# Nanobody variants against ribosomal protein eL30

The target is large ribosomal subunit protein eL30 from Pyrobaculum calidifontis: MIDIGRELQVAINTGKVIIGLRETKKSLLTGAPKLVIIAANAPRWAREDIEYYAKLAGVPIFTFPGSSIELGAAAKRPHKIMALAVVDPGQSEILKLVEHA

The starting binder is a 123-residue nanobody: DVQLVESGGGLVQPGGSLRLSCAASGRTSRLYAMGWFRQAPGKEREFIGAILLKLNAAYYALSEKGRFTISRDNSKNTLYLQMNSLRPEDTAVYYCAATEGEISAVAENYDYWGQGTLVTVSS

Structure prediction before any mutation:
């Protein structure tokens, strides 16, 4: 059983996570991310934009099962987070959200 | 359709523990998520947490302090809520809910609801 909130916090604390929609898109152009997480309430234009850059970079997307408010809180930030990119999972198991046997 | 039946509620002293169960039956293969909500007297229904069934991944409400753990027994279509270090403010009716949709933190997105089980935390 993966605890999504806990693994995200471990990734932030022990790895490298890029926070924010614009910063995530920018990081995808460099090829650094291994996973993008996007909020369930992301407007269509934002989701399509992220999907486009993630497809070009070959990076999987996980839809967080909550709003941008809830994603921000899961990352223990005082603001909404529309999208974030995991560059280095650190000690987390966060990449298992998109890895299948 | 899907039917949900909660059990395990009751009276418990502060600091105690309870494990709630939610038995799911019917057409459960289409379910995306199952979760727990609670409603204290005079308050709105509050999200506790949910499991994304296919991914076997859980997430918890913003106010969750690590006292509650969600798990399941896939062989019995049963969802559990383990509640530890209970406080009087945890007194509420606890509801199991399930959805075939992709959004699971909002009560309006849940298609199926149990009848609820009362948890009372009092000395």
């Amino acid at each position: 059983m993966i605890d999504i909130g806990r693994e995200l916090q471990v990734a932030i604390n022990t790895g490298k996570v890029i926070i924010g929609l614009r910063e995530t898109k920018k990081s995808l152009l460099t090829g650094a991310p291994k996973l993008v997480i996007i909020a369930a309430n992301a407007p269509r234009w934002a989701r399509e934009d992220i999907e486009y850059y993630a497809k070009l970079a070959g990076v999987p997307i996980f839809t967080f099962p909550g709003s941008s408010i809830e994603l921000g809180a899961a990352a223990k930030r005082p603001h909404k987070i529309m999208a974030l990119a995991v560059v280095d999972p650190g000690q987390s198991e966060i990449l298992k959200l998109v890895e299948h046997a | 359709d899907v039917q949900l039946v909660e059990s395990g509620g009751g009276l418990v002293q502060p600091g105690g523990s309870l494990r709630l169960s939610c038995a799911a039956s019917g057409r459960t293969s289409r379910l995306y998520a199952m979760g727990w909500f609670r409603q204290a007297p005079g308050k709105e229904r509050e999200f506790i947490g949910a499991i994304l069934l296919k991914l076997n991944a859980a997430y918890y409400a913003l106010s969750e302090k690590g006292r509650f753990t969600i798990s399941r027994d896939n062989s019995k279509n049963t969802l559990y809520l383990q509640m530890n270090s209970l406080r009087p403010e945890d007194t509420a009716v606890y509801y199991c809910a399930a959805t075939e949709g992709e959004i699971s933190a909002v009560a309006e997105n849940y298609d199926y609801w149990g009848q609820g089980t009362l948890v009372t935390v009092s000395s």

The site combines the target's N-terminus (M1 to I4), the stretch from F62 to P65, a loop at A40 and a helix bearing E70 and A73. The nanobody's CDR2 makes most of the starting contacts, including backbone hydrogen bonds to target I2 and I4. Its framework meets D3 and the helix, and its CDR3 reaches A40.

All structures and binding effects here are computed rather than measured. Each mutant is compared with the parent sequence, meaning the best design so far. Numbering runs sequentially along each chain, without an antibody scheme.

Mutant 1. Is the combination L52→I, N56→A and Y59→R enhancing, neutral or detrimental for affinity? Result: detrimental, by prediction. In the parent, binder L52 rests on target P65, N56 meets target M1 and I2, and Y59 lies against target I4 and P65. The mutant has no reliable pose, so its contacts are unknown and no single change can be blamed.

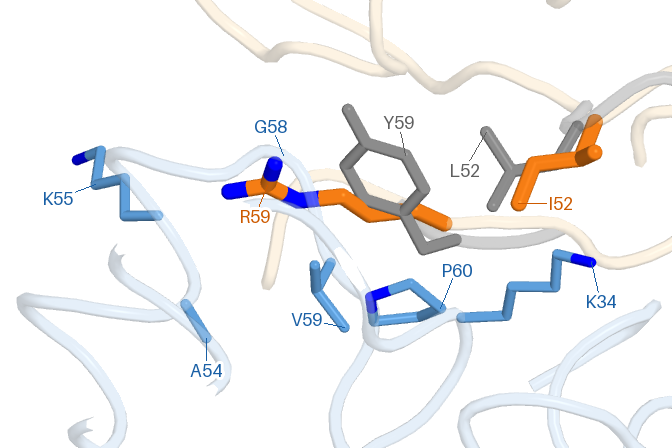
Y59→R and L52→I near target K55, V59 and P60, with old side chains gray, new ones orange and target residues blue. Each close-up shows one of several predicted models, with close polar atoms joined by dashes; the text follows the consensus of the predictions, so the two can differ.

Mutant 2. Would we expect N56→D to bind less well than the parent sequence? Result: no, comparable binding is expected, and the parent stays. Binder N56 bonds to target I2 through its backbone, which aspartate could also do, though this mutant's placement is too uncertain to confirm it.

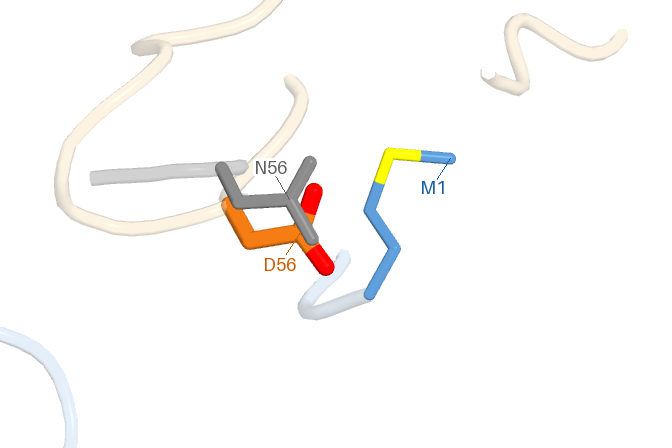
N56→D beside target M1.

Mutant 3. Would Y59→F be preferred over the parent for engaging the target? Result: no, the parent is predicted to bind better. Binder Y59 donates a hydrogen bond to the backbone of target P65, and phenylalanine lacks the hydroxyl. That may explain the loss, but there is no dependable pose to check.

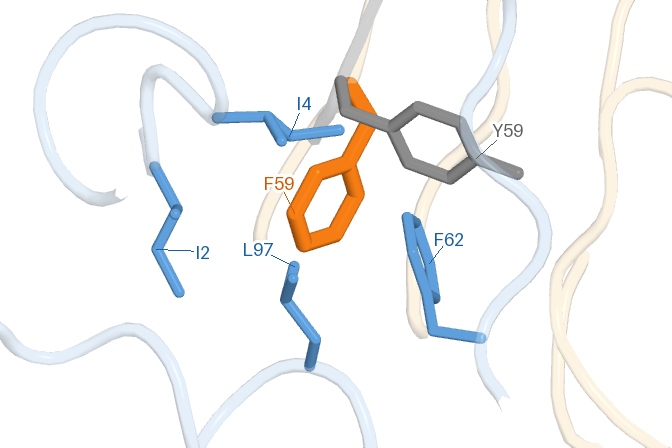
Y59→F with target I2, I4, F62 and L97.

Mutant 4. Does S104→Y give the target a stronger partner? Result: no, a weaker one in the model. Binder S104, in CDR3, only grazes target P65. An aromatic ring may be too bulky here, although the prediction leaves its position unresolved.

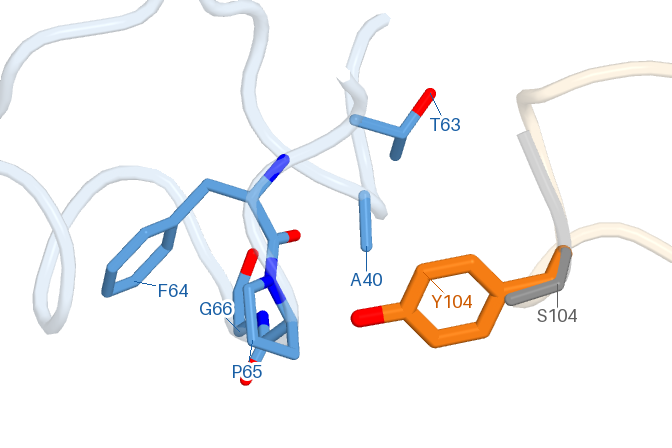
S104→Y with target A40 and T63 to G66.

Mutant 5. Do L52→W, A58→F and Y59→W reduce affinity? Result: yes, predicted affinity falls. All three enlarge CDR2 side chains that already touch target M1, I4 or P65. Crowding is a plausible cause, but the complex is uncertain and the changes cannot be separated.

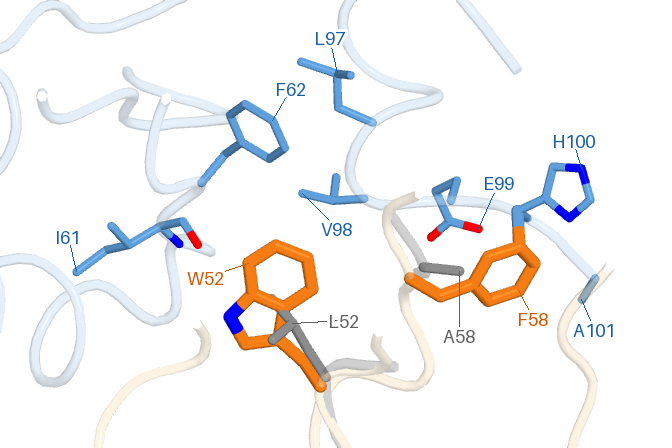
A58→F and L52→W with target I61, F62 and L97 to A101.

Mutant 6. Is I51→W harmful or helpful to the complex? Result: harmful, as modelled. Binder I51 sits against target M1, and the much larger tryptophan may not fit this part of CDR2. No trustworthy pose shows what it touches.

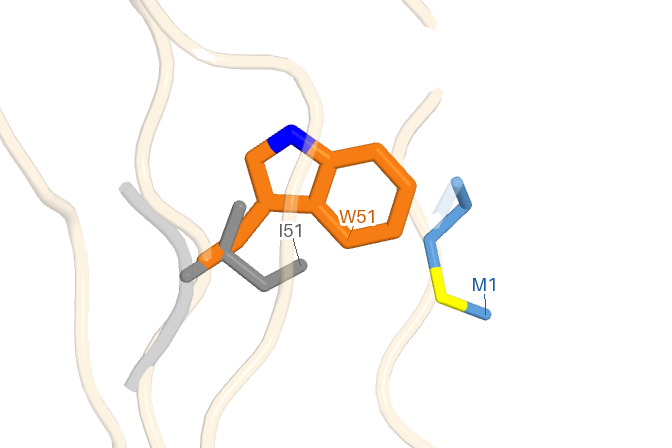
I51→W beside target M1.

Mutant 7. How should we classify I103→V: enhancing, neutral or detrimental? Result: neutral in the prediction, so it is not kept. The shorter CDR3 side chain nearly loses target A40, apparently at little cost. Elsewhere, binder R72 replaces N56 against target M1, and binder K65 nears the like-charged target K76.

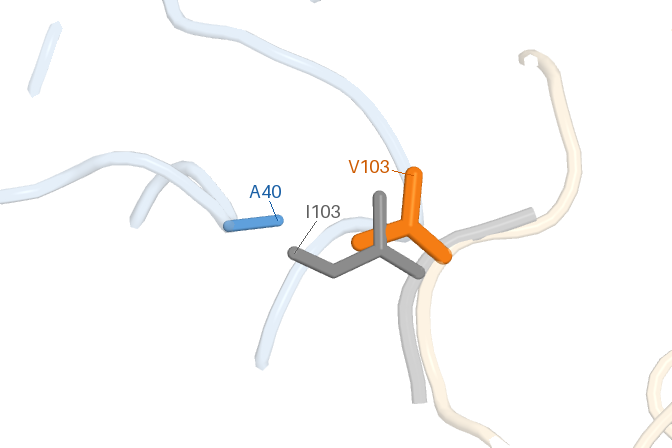
I103→V beside target A40.

Mutant 8. Should we anticipate weaker binding from N56→L, I103→M and S104→W? Result: yes, weaker binding is predicted. The original residues lie by target M1, A40 and P65, respectively, while their replacements cannot be placed with confidence. Tryptophan at 104 echoes the tyrosine of mutant 4, but any of the three could contribute.

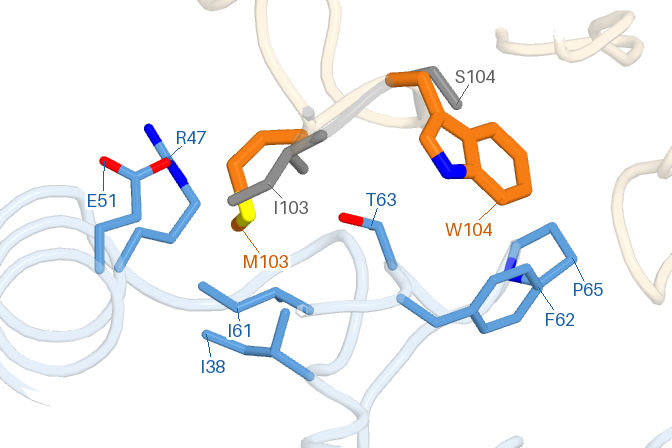
I103→M and S104→W with target I38, F62, T63 and P65.

Mutant 9. Would a binder with A58→R, I103→R and S104→L be preferred over the parent? Result: yes, it is predicted to bind far better and becomes the parent sequence. Binder L104 now presses against target P65 and forms a backbone hydrogen bond with it. Binder R58 keeps alanine's contacts and adds target D3, while R103 still meets target A40. Binder L52 shifts from target P65 to I4, and E102 picks up target T63. The three changes share the credit.

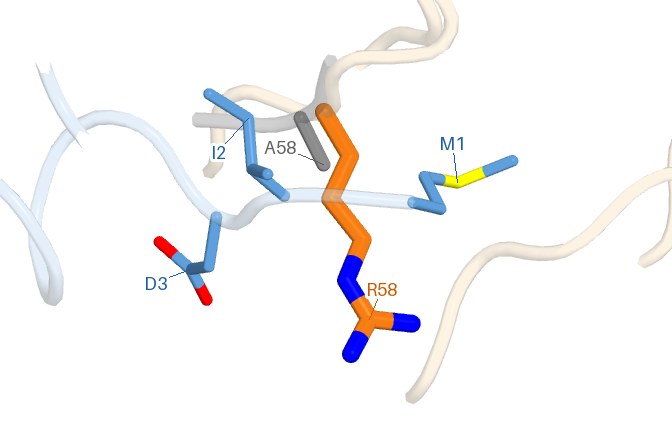
A58→R with target M1, I2 and D3.

Mutant 10. Does L104→T make a stronger partner than this parent? Result: no, a far weaker one by prediction. Threonine hardly reaches target P65, and the backbone bond passes to binder A105. The contacts from binder L52 to target I4 and from binder E102 to target T63 disappear, and a new salt bridge from binder R58 to target D3 does not compensate. Leucine's longer nonpolar side chain probably suits the proline ring better.

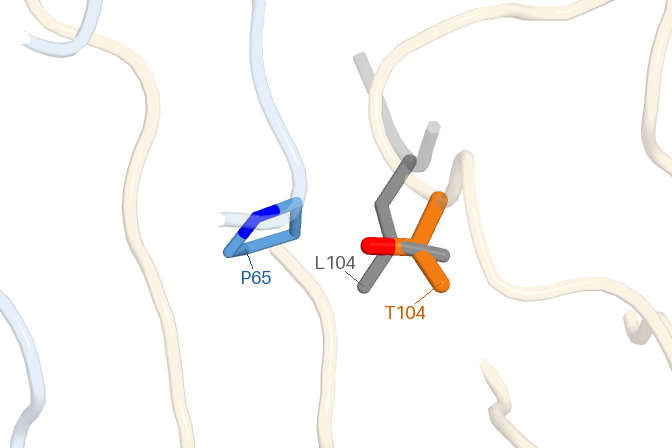
L104→T beside target P65.

Mutant 11. Does R58→V reduce affinity for the target? Result: no, it raises predicted affinity and is carried forward. Like arginine, valine touches target M1 and D3 and keeps the backbone bonds to I2 and I4. Binder L62 also gains target A74. These similar contacts explain little, though valine's preference for an extended backbone may steady the pairing.

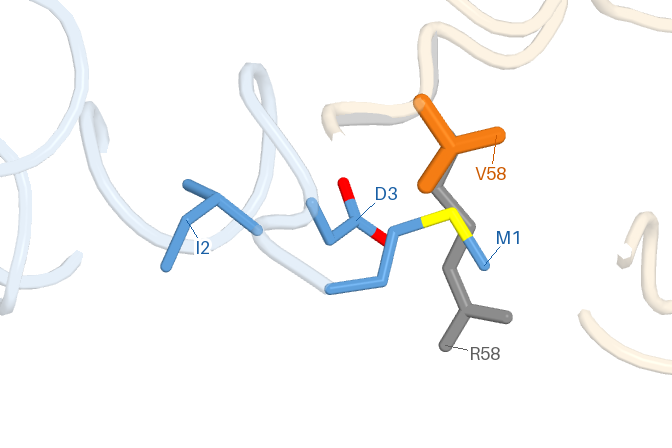
R58→V with target M1, I2 and D3.

Mutant 12. Are V58→N, E102→L and R103→H together harmful or helpful? Result: very harmful to the modelled complex. In the parent, these positions meet the target's N-terminus, T63 and A40, respectively. With all three altered, no convincing pose emerges, and the cause remains open.

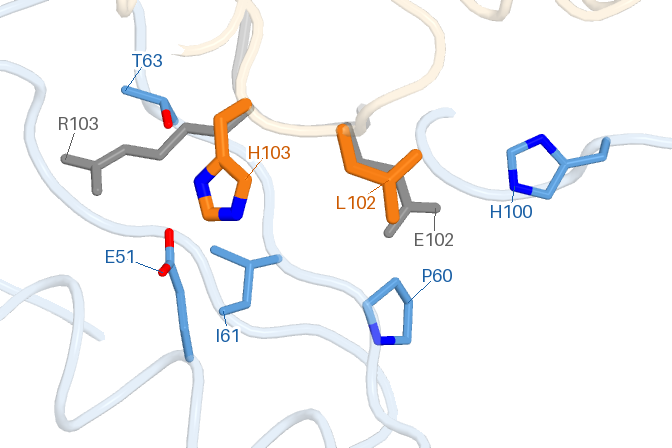
R103→H and E102→L with target E51, P60, I61, T63 and H100.

Mutant 13. Is the effect of R103→M enhancing, neutral or detrimental? Result: enhancing for computed affinity, and it joins the parent sequence. Methionine keeps the contact with target A40 and adds G66 and S67. A flexible, uncharged chain may settle against these small loop residues more easily than arginine does.

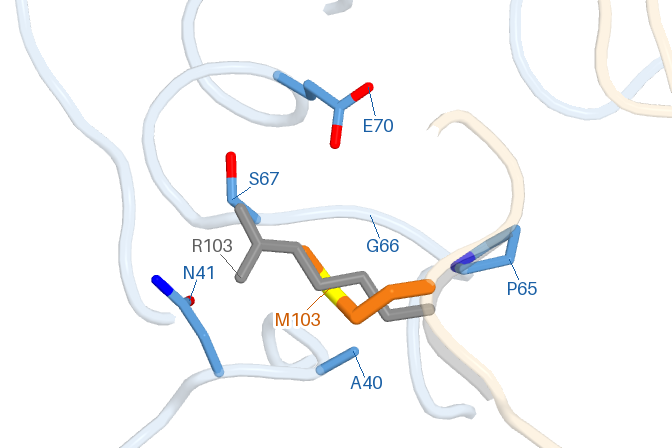
R103→M with target A40, N41, G66 and S67.

Mutant 14. Would we expect N56→D to weaken binding in the current parent? Result: no, comparable binding is again expected, and N56 stays. Aspartate preserves the contact with target M1 and the backbone bond to I2, while binder L55 gains target L97. This fits a position whose hydrogen bond does not need the side-chain amide.

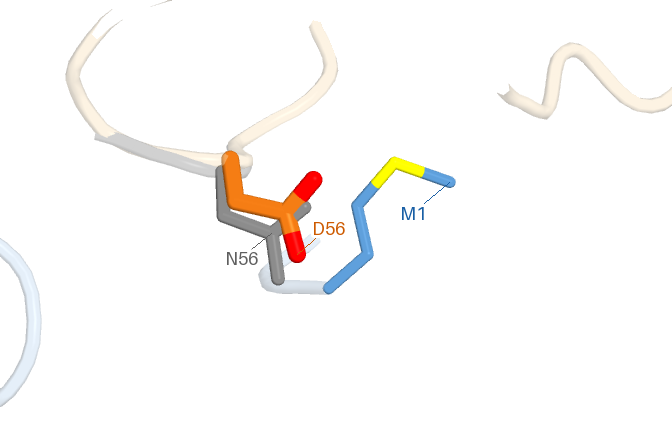
N56→D next to target M1.

Mutant 15. Would the combination L52→I, N56→D and L104→S be preferred? Result: no, the parent is predicted to bind far better. Binder I52 keeps target F62 but loses I4, and D56 loses target M1. Binder S104 gives up the backbone bond to target P65 and merely brushes it. Nearby contacts also rearrange, with binder Y60 leaving target D3 and M103 leaving target A40. Mutants 10 and 14 point toward the loss of leucine 104, though L52→I may contribute.

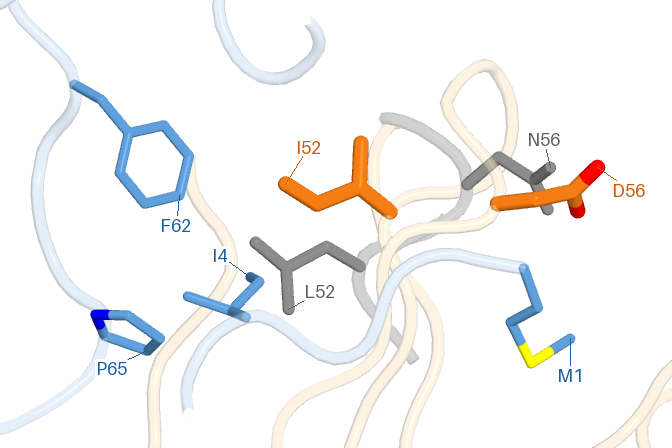
L52→I and N56→D with target M1, I4, F62 and P65.

Mutant 16. Do K54→R, L55→V and M103→I give the target a stronger partner? Result: no, an equivalent one in the model, so the parent stays. Binder position 54 makes no lasting contact either way, V55 trades target F62 for L97, and I103 touches only target A40. Binder E102 also loses target T63. Methionine's extra contacts may therefore be dispensable, unless the other changes compensate.

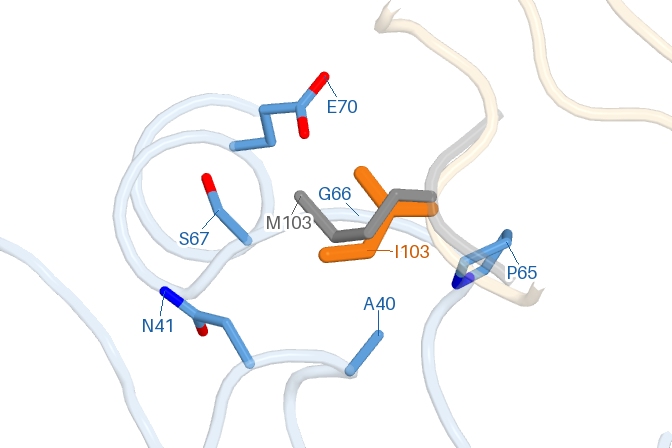
M103→I with target A40, N41, G66 and S67.

The best design in the series is mutant 13, which differs from the start by A58→V, I103→M and S104→L and is predicted to bind far better.

Its sequence is: DVQLVESGGGLVQPGGSLRLSCAASGRTSRLYAMGWFRQAPGKEREFIGAILLKLNAVYYALSEKGRFTISRDNSKNTLYLQMNSLRPEDTAVYYCAATEGEMLAVAENYDYWGQGTLVTVSS

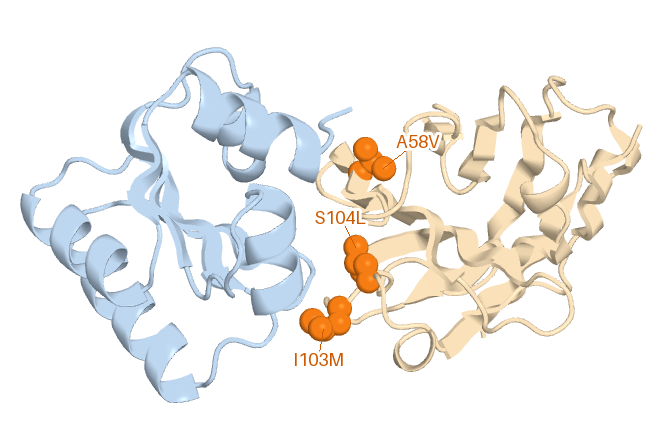
The final complex, with the target pale blue, the binder pale orange and side chains that differ from the start as orange spheres.

So what does eL30 want from a binder? The predictions favor backbone pairing supported by nonpolar contacts. Binder positions 56 and 58 pair with the target's N-terminus: valine beats arginine at 58, and either asparagine or aspartate serves at 56. Tyrosine is favored at 59, where it meets target F64 and P65 and hydrogen-bonds to E70 in the final model. Binder L52 covers target I4 and F62, while framework L62 rests on the helix.

In CDR3, the predictions favor leucine at 104 against target P65, and an uncharged, nonpolar residue such as methionine at 103 against target A40. They disfavor small polar residues at 104, and every mutant that adds an aromatic ring at 51, 52, 58 or 104, or replaces Y59, ranks below its parent, although several of those changes appear only in combination.